Side-chain variation in a minibinder against dynein light chain

The target was dynein light chain: MDKKDEADYKRTHSFALVRGSDMPDEMRAETIEMCVTALEKFASDNEKAAKMIKETMDKTFGSLWNVVIGESFGLDITHDVKGLLYFYFCTVAICIWKCS

The starting binder was: SREVLIEKPPLLPKNPNDDPDDIKVVSVDEEVDGNIVRIVAHVRYPSGEIEPVPFVLALEKAPTRVILDLLGRVLPIPLVDPN

Modelled complex:
Amino acid sequence: MDKKDEADYKRTHSFALVRGSDMPDEMRAETIEMCVTALEKFASDNEKAAKMIKETMDKTFGSLWNVVIGESFGLDITHDVKGLLYFYFCTVAICIWKCS
Amino acid sequence: SREVLIEKPPLLPKNPNDDPDDIKVVSVDEEVDGNIVRIVAHVRYPSGEIEPVPFVLALEKAPTRVILDLLGRVLPIPLVDPN
């Protein structure tokens, strides 16, 4: 990994604060990276970001994913085992979960 | 499947002299558009100013239980039926 790629990786994960997850480590890291990419691409449009995140998760890990993006919320949901990620990025909280 | 209660992140006053208990949701607007739910919570800060706080959900088509908690204001989200 060259220094530029390592710096980008550290920057992305130093902005993300994981609040809860039961995803395996590789899946969690990939999901965070995909969420951050969408949020940065659509920095002023969280609806487009949420759509992209859901579509990408459905394609990568199988269907039935749900996404919530907002500044501050609590959530009471049912999720599949190993199908939950809840984290902060910049000023927003993001919750992603699979529910069959 | 597992049921989980996600702890809400703190919504802190913009002025550190203000009491966080004085931040209140005074109204909520909800719009459903297919599998997208757009929510705007109108939050009154201790200054008296009301600001929109937007939320967006991208939900799967099948019914699922989603209960959103906005500063103690509990909002059962009617599950999207895209039919």

All structures and effects on binding were computed with a model rather than measured.

1. V56I/L59Y was predicted to be harmful, and the starting binder remained the working design. The binder's I56 preserved valine's packing against target N46 and E47 and its backbone hydrogen bond with I69. Its L59 had lain against target N66 and W97, whereas tyrosine reached only N66, so lost nonpolar contact may have contributed.

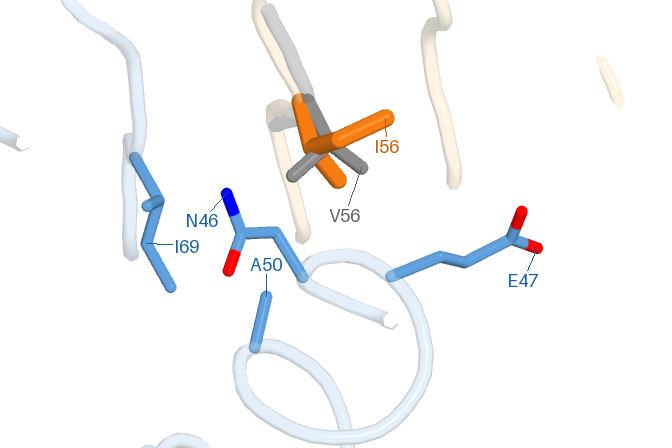
V56I beside target N46, E47, A50 and I69, with the old side chain gray, the new one orange and target residues blue. Only one of the repeated predictions is pictured each time, with dashes for its possible hydrogen bonds; the description keeps to bonds found in a majority of the models.

2. L5Q/V56I was predicted to be harmless but offered no gain and was not kept. Glutamine rested against target D76 as leucine had, and I56 again reproduced valine's contacts. Since both candidates shared V56I, L59Y became the likelier cause of the earlier decline.

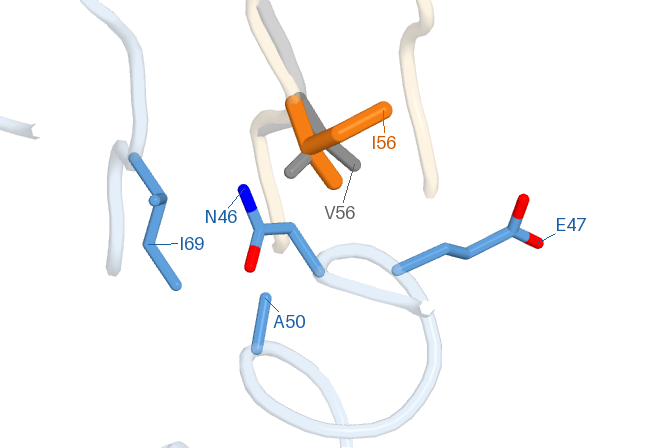
V56I with target N46, E47, A50 and I69.

3. The predicted effect of L57Y/I67H was strongly negative. Tyrosine still met target V68, but the backbone hydrogen bond from binder position 67 moved from target D76 to G74, and the binder's P9 and L11 lost contact with target Y88 and E71, respectively. The pair appeared to disturb the alignment of the strands.

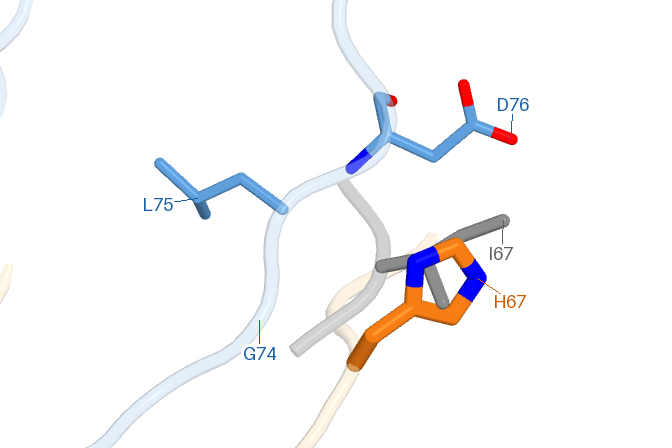
I67H near target G74, L75 and D76, with the old binder superimposed on the new pose.

4. I36H/L57W was expected to reduce affinity sharply. The binder's I36 had leaned on target E47 and K51, and its L57 on V68. The mutant could not be placed reliably on the target, so crowding by tryptophan and poorer packing by histidine remained conjectures.

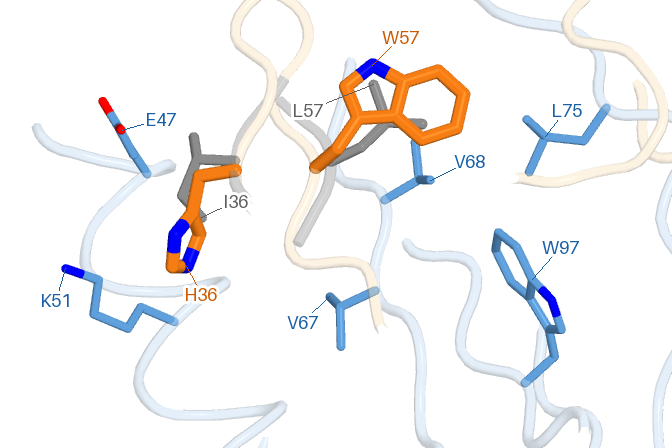
L57W and I36H with target E47, K51, V68 and W97.

5. F55L/A58I was predicted to be helpful and became the working design. Isoleucine kept alanine's contacts with A50 and K54 on the target helix and added K51, plausibly covering the nonpolar stems of the lysines. Leucine retained target F73 while giving up G70 and S72. Elsewhere, the binder's R2 gained a salt bridge to target D22. Neither mutation could be credited alone.

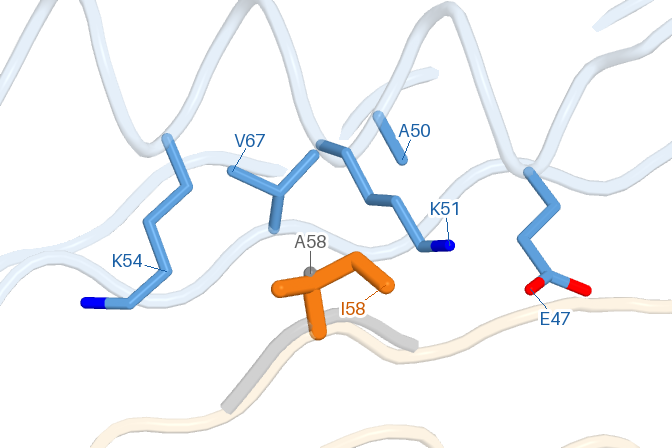
A58I among target A50, K51, K54 and V67.

6. For L59S/L68S, the predicted effect was large and negative. The binder's S59 formed a hydrogen bond to target N66 but no longer reached W97, while position 68 had little contact before or after. Its L55 also left target F73, and its E60 lost a backbone hydrogen bond to N66. Two small polar residues probably removed hydrophobic support from this region.

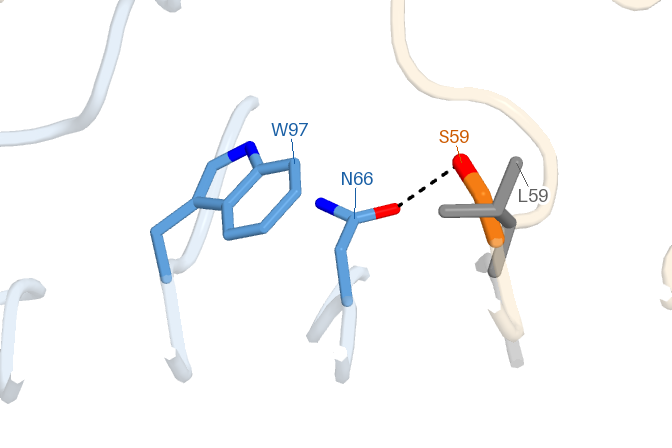
L59S beside target N66 and W97.

7. V56I/E60G left predicted affinity about the same and was not adopted. Glycine gave up the salt bridge to target K54, but escaped the like charge of D58 and gained a backbone hydrogen bond with W65. Isoleucine added packing against target I69. These gains and losses may have cancelled.

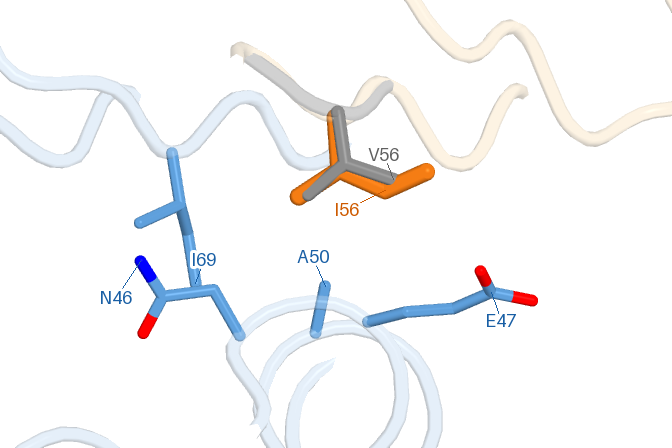
V56I alongside target N46, E47, A50 and I69.

8. S1T/L55A was expected to reduce affinity. Threonine settled against target H79, which serine had only brushed, but alanine lost leucine's contact with F73. The binder's V53 came against target E71 and S72, apparently without making up for the loss at that aromatic ring.

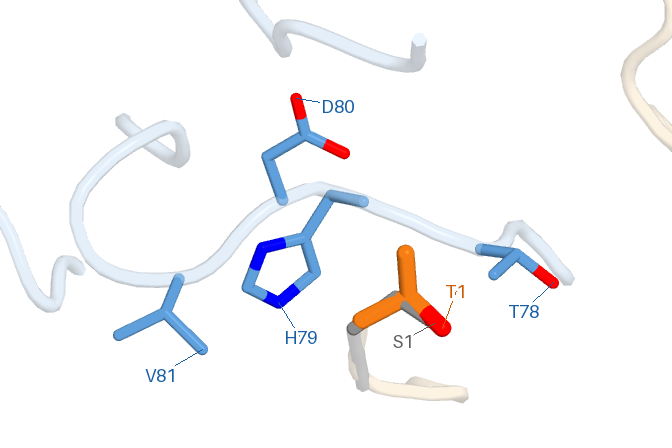
S1T near target T78, H79, D80 and V81.

9. E3R/K8P had a positive predicted effect, and both mutations were carried forward. Glutamate had placed a negative charge near target D76, and arginine turned that repulsion into a salt bridge. Proline traded lysine's contacts with target E71, S72, Y88 and A93 for packing against F73 and G74, and may have stiffened the loop. Either change could have supplied the benefit.

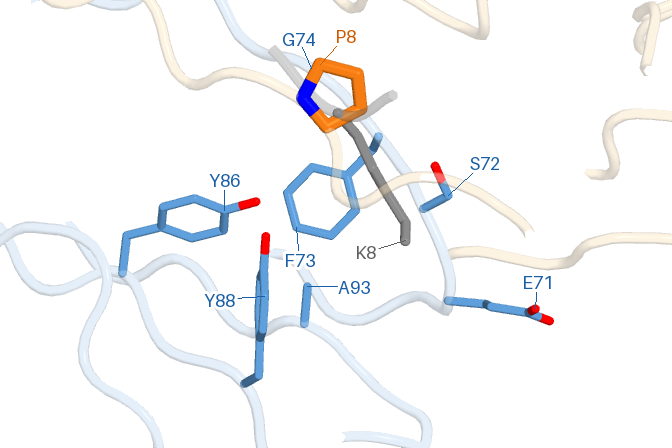
K8P with target E71, S72, F73, G74 and Y88.

10. L5N/I58A was predicted to be neutral, leaving the working design unchanged. Asparagine largely withdrew from target D76, and alanine lost K51 while retaining A50, K54 and the backbone bond to V67. Unless L5N compensated, the larger side chain at binder position 58 mattered little here.

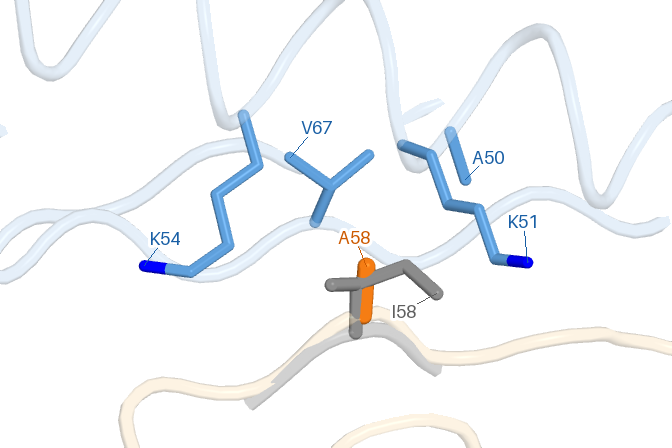
I58A facing target A50, K51, K54 and V67.

11. Little change in affinity was expected from P10V/E60N, which was set aside. Binder position 10 made no lasting target contact with either residue. Asparagine exchanged the attraction to target K54 and the repulsion from D58 for added hydrogen bonds to L64 and N66, again suggesting that the charge was dispensable.

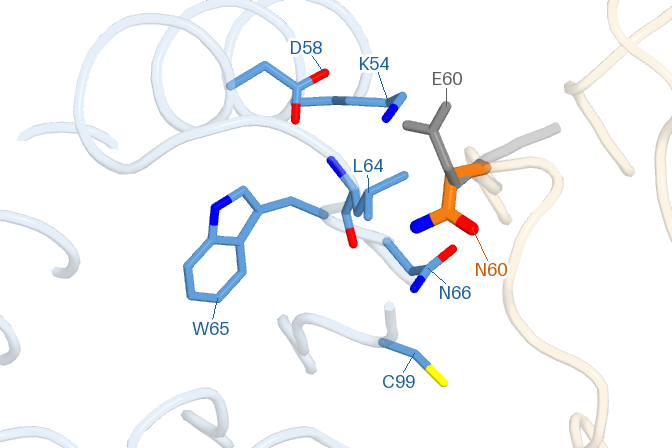
E60N among target K54, D58, L64 and N66.

12. L5K/L12P was expected to enhance affinity and entered the working design. The contacts did not explain the gain. Lysine only grazed target L75 and D76, forming no salt bridge where leucine had packed against the aspartate. Proline scarcely reached target E71, replacing a leucine with no stable target contact.

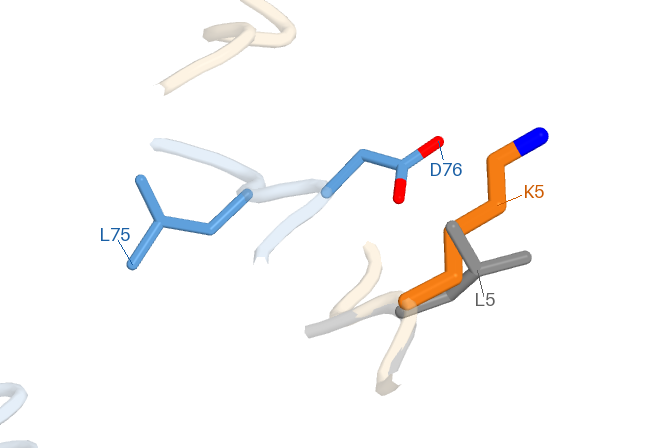
L5K beside target L75 and D76.

13. R2Y/D69S was predicted to be harmful. Tyrosine kept the backbone bond to target H79 and added contact with V81. Serine kept the backbone bond to target G74 but lost aspartate's packing there. That loss was a possible cause, although contacts gained elsewhere made the explanation uncertain.

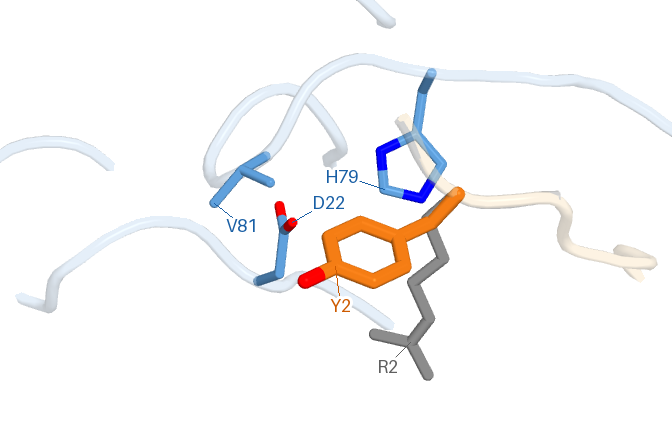
R2Y near target D22, H79 and V81.

14. The predicted effect of L11V/L59V was negative. The binder's L11 had covered target E71 and S72, and its L59 had covered N66 and W97. The valines merely skimmed S72 and N66, suggesting that they were too short to fill these sites despite being hydrophobic.

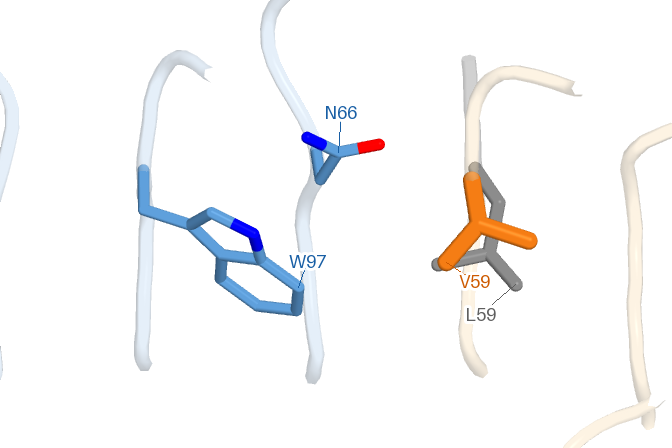
L59V with target N66 and W97.

15. L11H/L57Y was predicted to be very harmful. Histidine formed a hydrogen bond to target S72 but left E71, while tyrosine stayed against V68. The binder also lost the backbone bond from P9 to target S72, along with packing from I36 to K51 and from V66 to W97. As in candidate 3, tyrosine at position 57 accompanied disruption well beyond its own site.

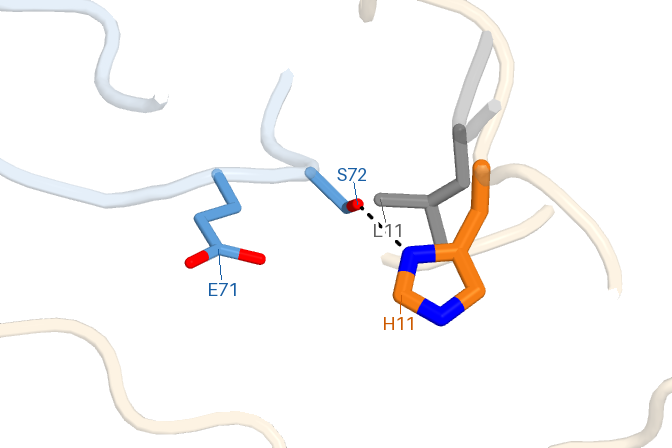
L11H beside target E71 and S72.

16. Reduced affinity was expected for V4E/D69T. Both positions kept their backbone bonds, but glutamate lost valine's packing against target I77 and brought a charge beside nonpolar L84. Threonine, like serine before it, no longer packed against target G74. Either defect could have been responsible.

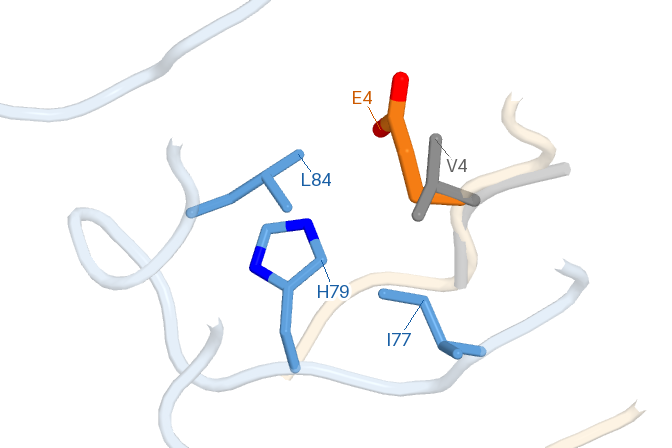
V4E among target I77, H79 and L84.

17. R2I/L57W had a strongly negative predicted effect. Isoleucine retained target H79 and added V81. Tryptophan kept target V68 and reached N66 and W97, but the binder's L59 lost both of those partners. The large ring appeared to gain its contacts by displacing a neighbor.

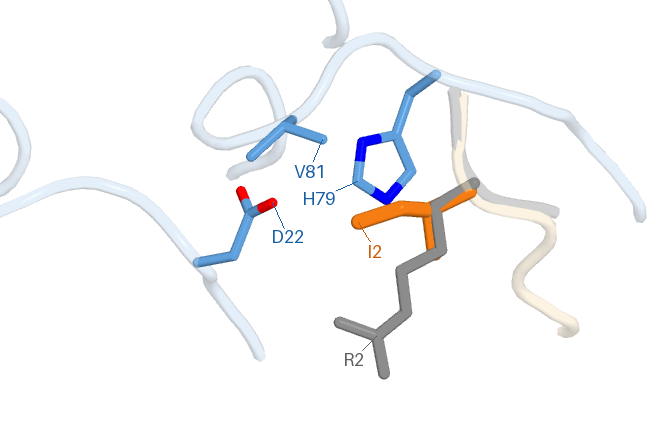
R2I with target D22, H79 and V81.

The best design was candidate 12, which carried E3R/L5K/K8P/L12P/F55L/A58I. Its interface was modelled with confidence, and it was predicted to bind far better than the starting binder.

Its sequence was: SRRVKIEPPPLPPKNPNDDPDDIKVVSVDEEVDGNIVRIVAHVRYPSGEIEPVPLVLILEKAPTRVILDLLGRVLPIPLVDPN

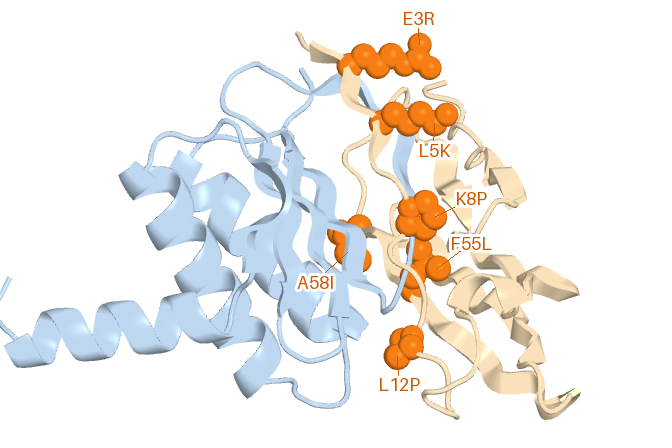
The final complex, with the target pale blue, the binder pale orange and side chains that differ from the start as orange spheres.

The predictions favored a binder that paired its backbone with the target's strands through positions 2, 4, 6, 56, 58, 67 and 69, supported by nonpolar side chains of moderate size. These included binder V4 against target I77 and L84, L11 against E71 and S72, L55 against F73, L57 against V68, and L59 against N66 and W97. They also favored keeping the binder's D69 and placing arginine at position 3 opposite target D76, together with P8, K5 and P12, although these were assessed only in pairs.

Binder position 56 tolerated valine or isoleucine, 58 alanine or isoleucine, and 60 glutamate, glycine or asparagine. The predictions argued most consistently against an aromatic ring at 57. They also disfavored candidates that replaced L59, shrank position 55 to alanine or put a negative charge at 4.